# Mutating a nanobody against UPF0102 protein DespoDRAFT_02889

The target is the bacterial UPF0102 protein DespoDRAFT_02889: MSLGGIALGKKGERAARKLLLSRGYKILESNYSTPQFEIDIIARDVDTLCFIEVKTRTGVKKGLPREGVTTAKQKKIIMGAQYYLSLNKITNTRLRFDVVEVLYKDASHTACDITVIPNAFQGS

The starting nanobody, numbered sequentially rather than by an antibody scheme: QVQLVESGGALVQPGGSLRLSCAASGFTSRISTMRWYRQAPGKEREWVAYIILFDGSTSYEDSVKGRFTISRDDARNTVYLQMNSLKPEDTAVYYCAKLYLTPEGYLTISWGQGTQVTVSS

Structure prediction before any mutation:
Amino acid sequence: MSLGGIALGKKGERAARKLLLSRGYKILESNYSTPQFEIDIIARDVDTLCFIEVKTRTGVKKGLPREGVTTAKQKKIIMGAQYYLSLNKITNTRLRFDVVEVLYKDASHTACDITVIPNAFQGS
Amino acid sequence: QVQLVESGGALVQPGGSLRLSCAASGFTSRISTMRWYRQAPGKEREWVAYIILFDGSTSYEDSVKGRFTISRDDARNTVYLQMNSLKPEDTAVYYCAKLYLTPEGYLTISWGQGTQVTVSS
Repeated sequence: MSLGGIALGKKGERAARKLLLSRGYKILESNYSTPQFEIDIIARDVDTLCFIEVKTRTGVKKGLPREGVTTAKQKKIIMGAQYYLSLNKITNTRLRFDVVEVLYKDASHTACDITVIPNAFQGS
Repeated sequence: QVQLVESGGALVQPGGSLRLSCAASGFTSRISTMRWYRQAPGKEREWVAYIILFDGSTSYEDSVKGRFTISRDDARNTVYLQMNSLKPEDTAVYYCAKLYLTPEGYLTISWGQGTQVTVSS
């Protein structure tokens, strides 16, 4: 990822967090990561513990239906989730793995559409 | 339906050693962690140790660090708790537990029946 892409990704993550907060989510962690794994946002949606991947794009795209998370990325998120659950001794809660897609309309990155995709993949 | 069977509890003298076993069967999931807990008379059940089955990572409650070791035998679907340098304060019923994610998305813990460890002279 280029330096411009890293900055865009961070901007998209800030936009995603703002939307989630406005919808009543409680943000527990941002950028929960180690060299081995990475989770962009960990949040509570009422009684559900959510591990959230943020995907940021620019422009209107009519292309591949690539809103899914690759198998390799899913494995990393699930690994990070297991460490989080074990460290915090969490039991008896609903879990969900979500994607938030942030689409900026053009290269100015001043306006975006944000889509929350719950249950984008499963940890079972 | 996860079933857990503990064994190995006994009466031992202070300074002695025991190895507890927990045989697991039934459902498995991508999220799967084995834990040991203990409950002394009149006290709440407390966490002792865990192992994340995916990569073997372990952690221990402070009072047992250096004395207890959790390990596994994947071929037998069994987790062990090696307890060395036992103290009277370690007297408790020891419970094995498995943390797993159901297909419906609910993080669940299943418990074994418990095995009694008594440390006294």

All structures and binding changes here are computed predictions, not experimental observations.

## Mutant 1: Y106T

Problem: Would you expect Y106T, in the binder's CDR3, to destabilise the complex?

Solution: Yes, the complex is predicted to be less stable. Binder Y106 lies against target N92, T93 and R94 and hydrogen-bonds to the N92 backbone. Threonine only grazes T93 and R94, probably because it is too short to cover this stretch. The starting design remains the template, the best design so far and the base for the next mutant.

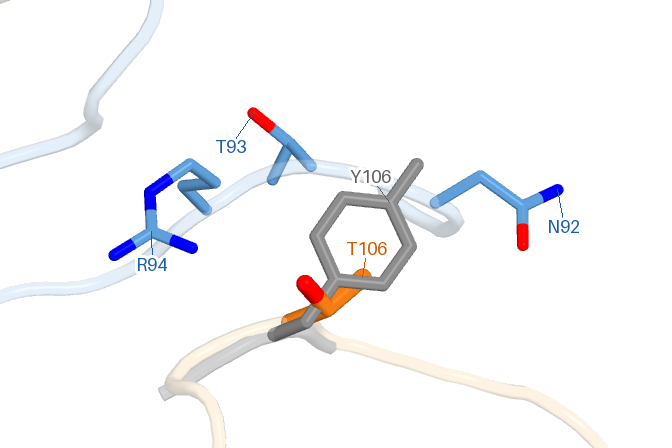
Y106T, with the old side chain gray, the new one orange, and target N92, T93 and R94 blue. Dashes in these pictures mark polar contacts in a single prediction; the description keeps to bonds found in a majority of the models.

## Mutant 2: R30I

Problem: After the CDR1 mutation R30I, does binding go down?

Solution: No, predicted binding goes up instead. Arginine touches target I78, G123 and S124 and hydrogen-bonds to Q122 and G123. Isoleucine keeps only a backbone hydrogen bond to target Q82, but neighbouring binder I31 gains contact with target I78. That hydrophobic pairing may outweigh the losses. R30I joins the template.

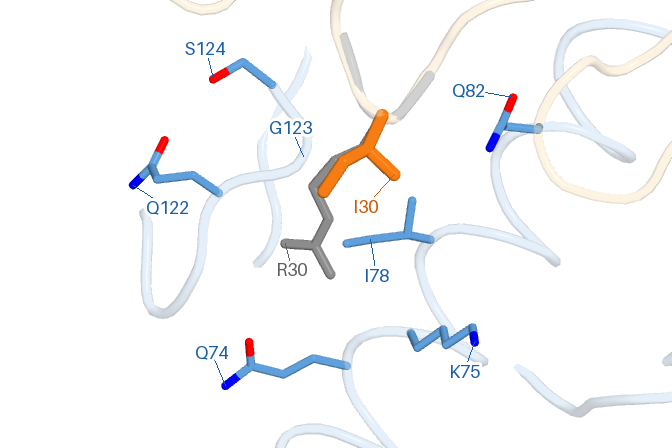
R30I with nearby target residues, including I78, Q82 and Q122 to S124.

## Mutant 3: I30N/D55Y

Problem: Can you assess whether I30N/D55Y, in CDR1 and CDR2, damages binding?

Solution: It does; predicted binding suffers. Binder N30 touches target S124 but loses the backbone bond to target Q82. Binder Y55 stays against target M79 and bonds to its backbone, giving up aspartate's hydrogen bond to target Y83. Either exchange could be responsible, and neither mutation is kept.

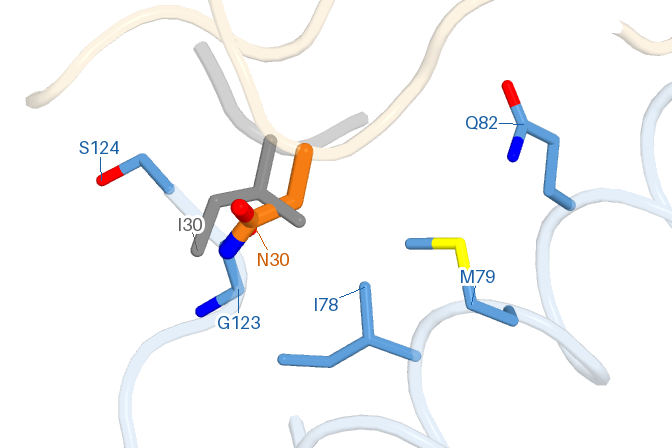
I30N with target I78, M79, Q82, G123 and S124.

## Mutant 4: I52N/Y106I

Problem: Does I52N/Y106I, in CDR2 and CDR3, make the binder stickier?

Solution: No, it is predicted to be far less sticky, with no reliable placement on the target. In the template, binder I52 rests on target helix residues Q82, Y83 and S86, and binder Y106 on target R94. Disturbing both patches may be too much, though their shares cannot be separated here. The template stands.

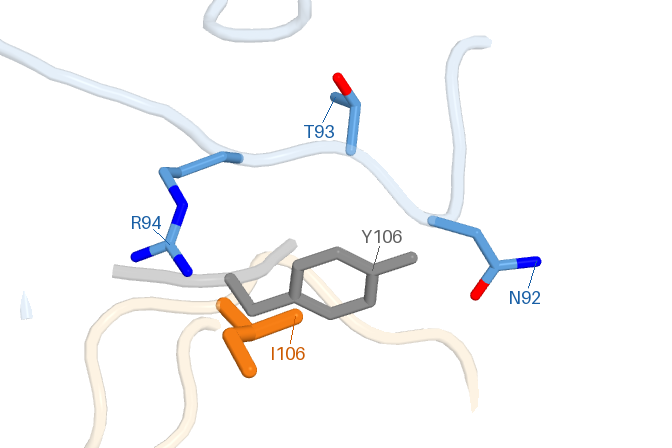
Y106I laid onto the template's pose, beside target N92, T93 and R94.

## Mutant 5: L101Q/L107N

Problem: Would you expect the CDR3 pair L101Q/L107N to destabilise the complex?

Solution: Yes, severe destabilisation is predicted, and the binding arrangement becomes uncertain. In the template, binder L101 meets target L95, G123 and S124, while binder L107 nestles among target L85, I90, T93 and L95. Polar amides probably suit this largely hydrophobic surface poorly. Both leucines stay.

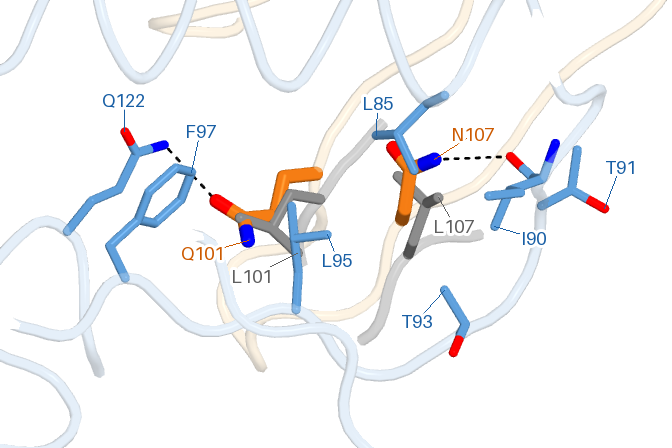
L101Q/L107N among target residues including L85, I90, T93 and L95.

## Mutant 6: D55S

Problem: With D55S in CDR2, does binding go down?

Solution: Yes, computed binding goes down. Binder D55 touches target M79 and hydrogen-bonds to target Y83, whereas serine makes no lasting contact. Serine can form hydrogen bonds too, but it probably lacks the reach here. The template keeps D55.

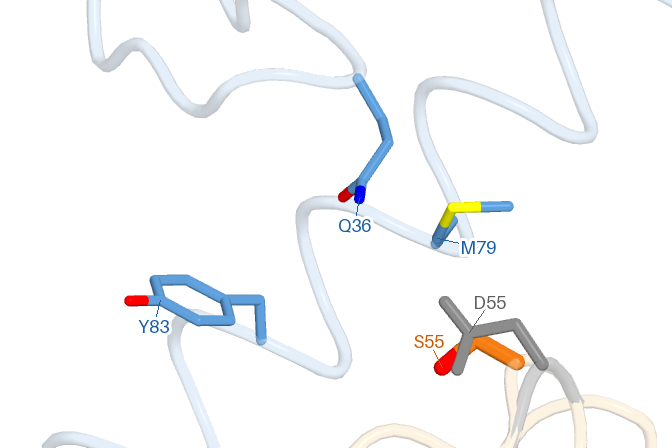
D55S with target Q36, M79 and Y83.

## Mutant 7: I52T

Problem: In your assessment, does I52T damage binding?

Solution: It does; modelled binding suffers. The smaller threonine keeps contact with target Q82 but lets go of Y83 and S86. Binder I30 gains contact with target G123, yet binder I31, S32 and W47 lose their links to target I78, Q82 and K89, respectively. Isoleucine's bulk may help seat the nanobody on the helix, and I52 stays.

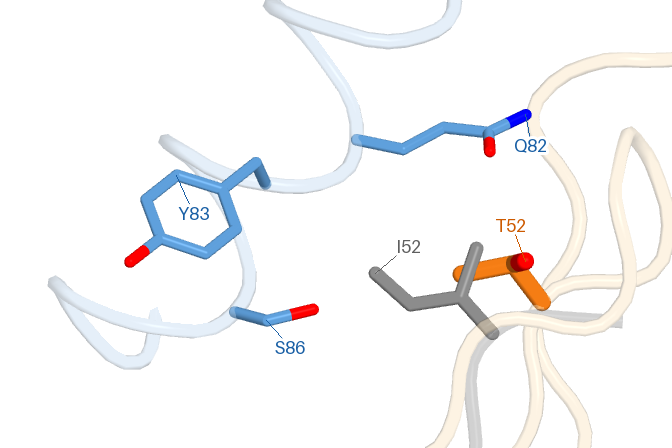
I52T facing target Q82, Y83 and S86.

## Mutant 8: S32I

Problem: Does the CDR1 mutation S32I make the binder stickier?

Solution: No, it is expected to be much less sticky, and no trustworthy complex emerges. Binder S32 hydrogen-bonds to target Q82 through its backbone, which isoleucine could in principle also do. A bulky, branched side chain may crowd or reshape the loop. The template keeps serine.

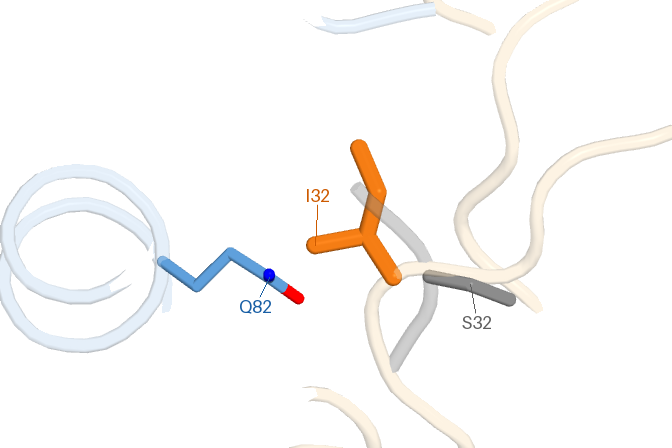
S32I overlaid on the template's pose, next to target Q82.

## Mutant 9: G105L

Problem: Would you expect G105L, in CDR3, to destabilise the complex?

Solution: Yes, predicted stability falls. Leucine preserves glycine's main-chain hydrogen bond with target L95 but adds no contact. Meanwhile, binder L101 loses target G123 and S124, and binder I31 loses target I78. The hydrophobic side chain seems to disturb the fit without compensation, so it is dropped.

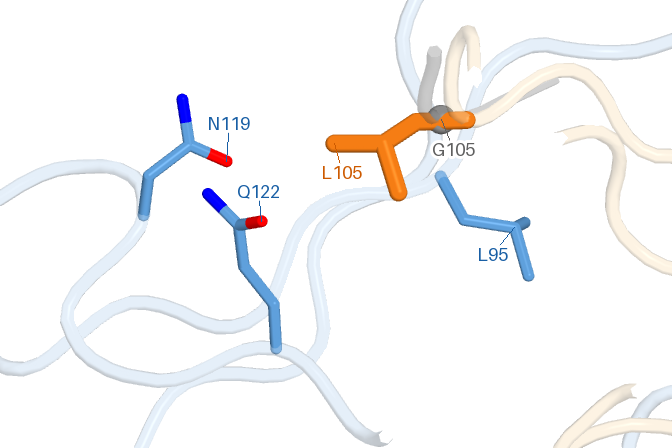
G105L with target L95, N119 and Q122.

## Mutant 10: G105Q

Problem: After G105Q, at the same position, does binding go down?

Solution: No, it is predicted to go up. Glutamine keeps the main-chain bond with target L95, leans on target Q122, and hydrogen-bonds to target S124 and the G123 backbone. Binder L101 loses its contact with S124. Unlike leucine, glutamine offers polar partners to the target's C-terminal tail, which likely explains the difference. G105Q joins R30I in the template.

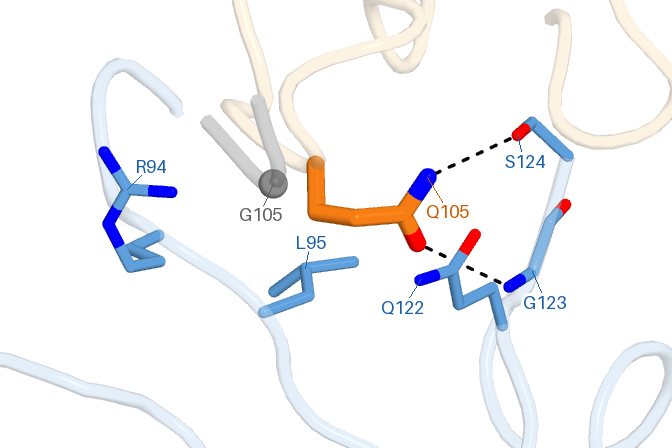
G105Q with target R94, L95 and Q122 to S124.

## Mutant 11: I52N

Problem: Can you assess whether I52N alone damages binding?

Solution: It does; predicted binding suffers badly. Asparagine hydrogen-bonds to target Q82 but gives up isoleucine's packing across Q82, Y83 and S86. Binder D55 and S57 lose their bonds to target Y83, and binder W47 parts from target K89, although CDR1 and CDR3 gain contacts. As with threonine, a polar replacement seems to loosen CDR2's hold on the helix. The template is unchanged.

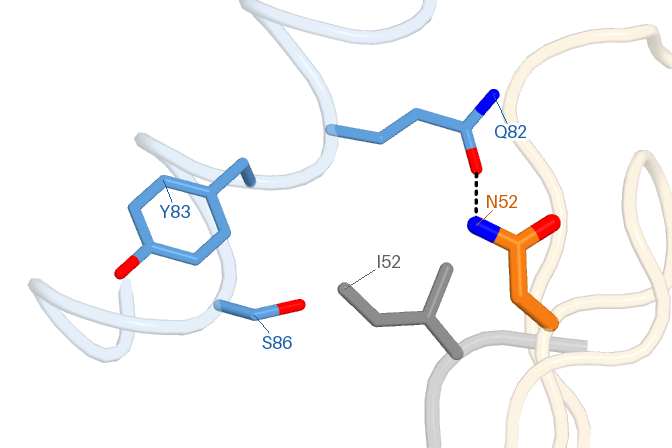
I52N facing target Q82, Y83 and S86.

## Mutant 12: T108Q

Problem: Does T108Q, in CDR3, make the binder stickier?

Solution: No, it is predicted to be about equally sticky. Both threonine and glutamine merely brush target N92, so the side chain probably contributes little in this template. Binder I31 gains contact with target F97 without a clear benefit. T108Q is not carried forward.

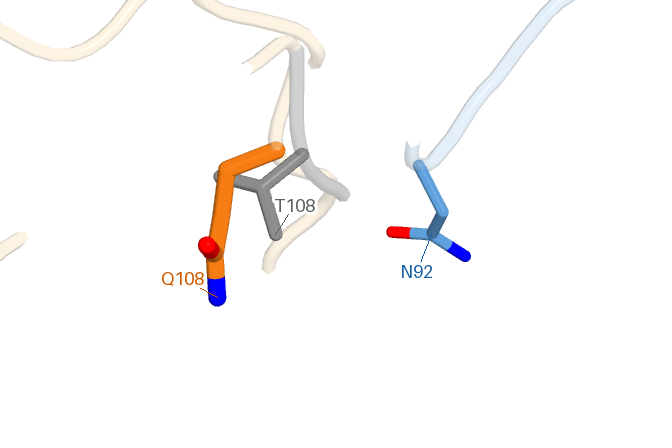
T108Q beside target N92.

## Mutant 13: Y50L/L107K

Problem: Would you expect Y50L/L107K, in CDR2 and CDR3, to destabilise the complex?

Solution: Yes, the predicted loss is large, and the binder finds no convincing position. In the template, binder Y50 touches target S86, while binder L107 sits among target L85, I90 and L95 and pairs its backbone with target N92 and T93. Burying lysine's charge there is plausibly costly, but Y50L may contribute too. Neither is kept.

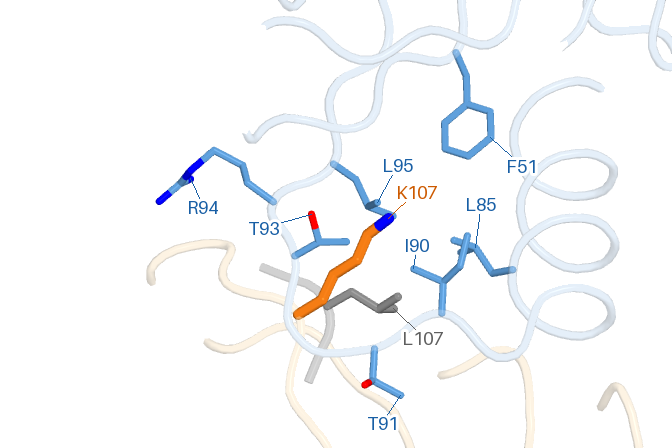
L107K laid onto the template's pose, among target residues including L85, I90, T93 and L95.

## Mutant 14: I31L/D55S

Problem: After I31L/D55S, in CDR1 and CDR2, does binding go down?

Solution: Yes, computed binding drops sharply. Binder L31 still touches target I78 and Q82 and adds a backbone bond to Q82, while binder I30 gains contact with I78. Binder S55 loses the bond to target Y83 and only skims M79. D55S alone is unfavourable on an earlier template, but the contacts do not explain so large a drop. The template stands.

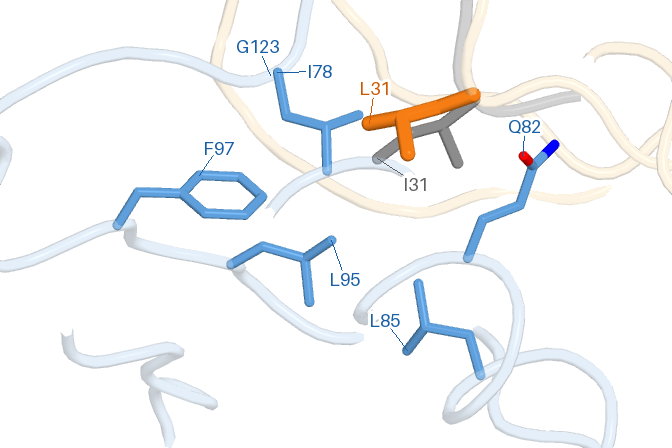
I31L with target residues including I78, Q82, L85 and F97.

## Mutant 15: I31F/L99H

Problem: In your assessment, does I31F/L99H, in CDR1 and CDR3, damage binding?

Solution: It does; modelled binding suffers greatly. Binder F31 reaches beyond target I78 and Q82 to A81, L85, L95 and G123. Binder H99 stays against target T91 and adds a bond to the target I90 backbone. However, binder I30, W47 and I52 lose their links to target Q82, K89 and S86, respectively. The new rings may gain local contacts at the expense of the overall fit. Both mutations are discarded.

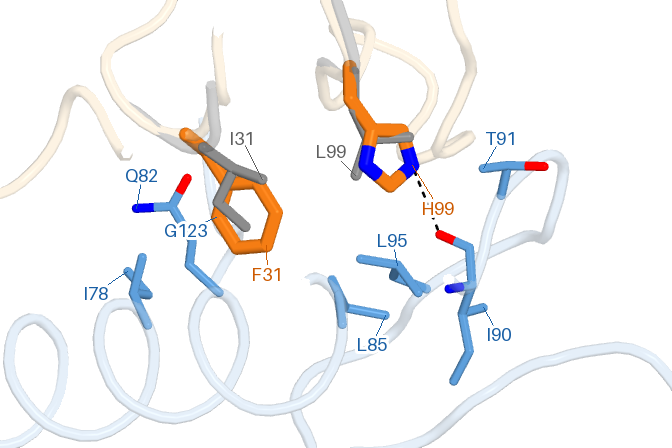
I31F/L99H with target residues including I78, Q82, L85, I90 and T91.

## Mutant 16: L101S

Problem: Does the CDR3 mutation L101S make the binder stickier?

Solution: No, it is predicted to be far less sticky. Leucine presses against target L95 and G123, whereas serine scarcely reaches L95 and S124. Binder I31 also trades target I78 for F97, and new contacts from binder Q105 and L107 do not compensate. Losing hydrophobic cover over target L95 is the likely cost. L101 stays.

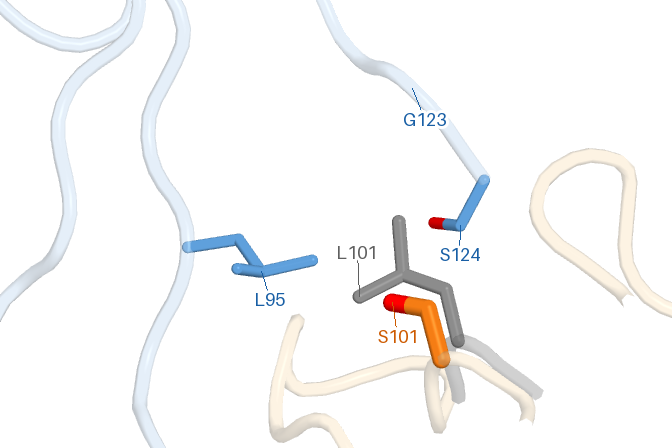
L101S with target L95, G123 and S124.

## Mutant 17: T33D/I109E

Problem: Would you expect T33D/I109E, in CDR1 and CDR3, to destabilise the complex?

Solution: No, the complex is predicted to be more stable. Binder D33 keeps threonine's hydrogen bond to target S86, while binder E109 stays against target T91 and adds a backbone bond to it. Binder I31, L107 and T108 gain links to target L85, T91 and N92, respectively, though binder I30 and I31 lose target Q82. A closer CDR3 fit may explain the gain, but neither mutation can be credited alone. Both join the template.

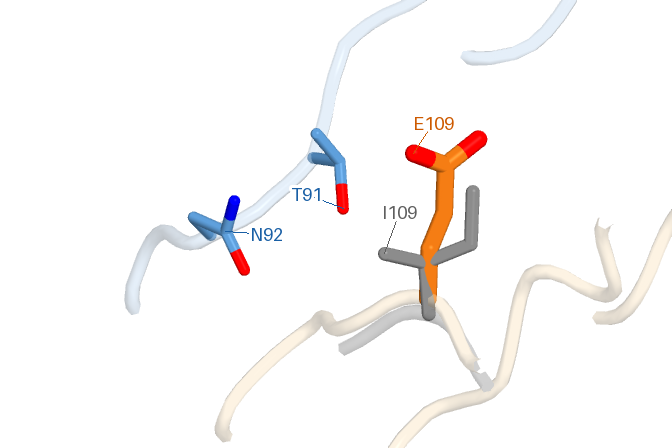
I109E beside target T91 and N92.

## Mutant 18: Y106E

Problem: With Y106E in CDR3, does binding go down?

Solution: Yes, predicted binding goes down. Glutamate forms a salt bridge with target R94 but gives up tyrosine's contacts with target N92 and T93, and binder T108 loses its bond to N92. Together with Y106T, this suggests that the ring's broad coverage is hard to replace, even with a charge pair. The template keeps Y106.

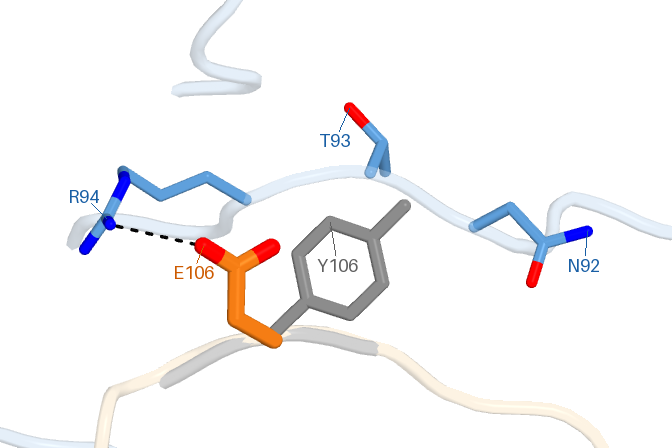
Y106E with target N92, T93 and R94.

## The final design: R30I/T33D/G105Q/I109E

The best design overall, predicted to bind far better than the start, is: QVQLVESGGALVQPGGSLRLSCAASGFTSIISDMRWYRQAPGKEREWVAYIILFDGSTSYEDSVKGRFTISRDDARNTVYLQMNSLKPEDTAVYYCAKLYLTPEQYLTESWGQGTQVTVSS

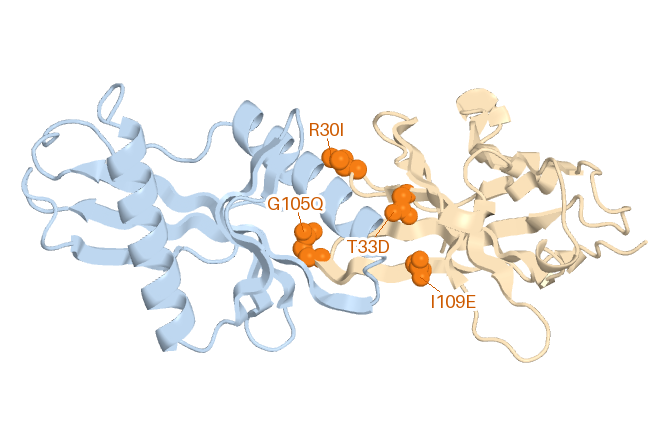
The final complex, with the target pale blue, the binder pale orange and the mutated side chains as orange spheres.

## What this target wants from a binder

Along the target helix from I78 to L87, the predictions favour hydrophobic packing with polar support. Binder I31 meets target I78 and L85, and binder I52 spans target Q82, Y83 and S86, flanked by the aromatic binder residues Y50 and F54. Binder position 32 does better with serine than with bulky isoleucine, and position 55 with an aspartate that reaches target Y83. At binder position 30, isoleucine is preferred to arginine.

Along target I90 to L95, they favour a CDR3 that pairs backbone to backbone, with leucines at binder positions 101 and 107 and tyrosine at 106. Glutamine at binder position 105 adds hydrogen bonds to the target's tail. The acidic binder residues D33 and E109 are supported only as a pair.

The predictions argue against polar replacements at binder positions 52 and 101, and probably 107, which changes only alongside other mutations. They also disfavour leucine at 105, shorter side chains at 55 or 106, and a new hydrogen bond or salt bridge that costs the packing of binder I52 or Y106.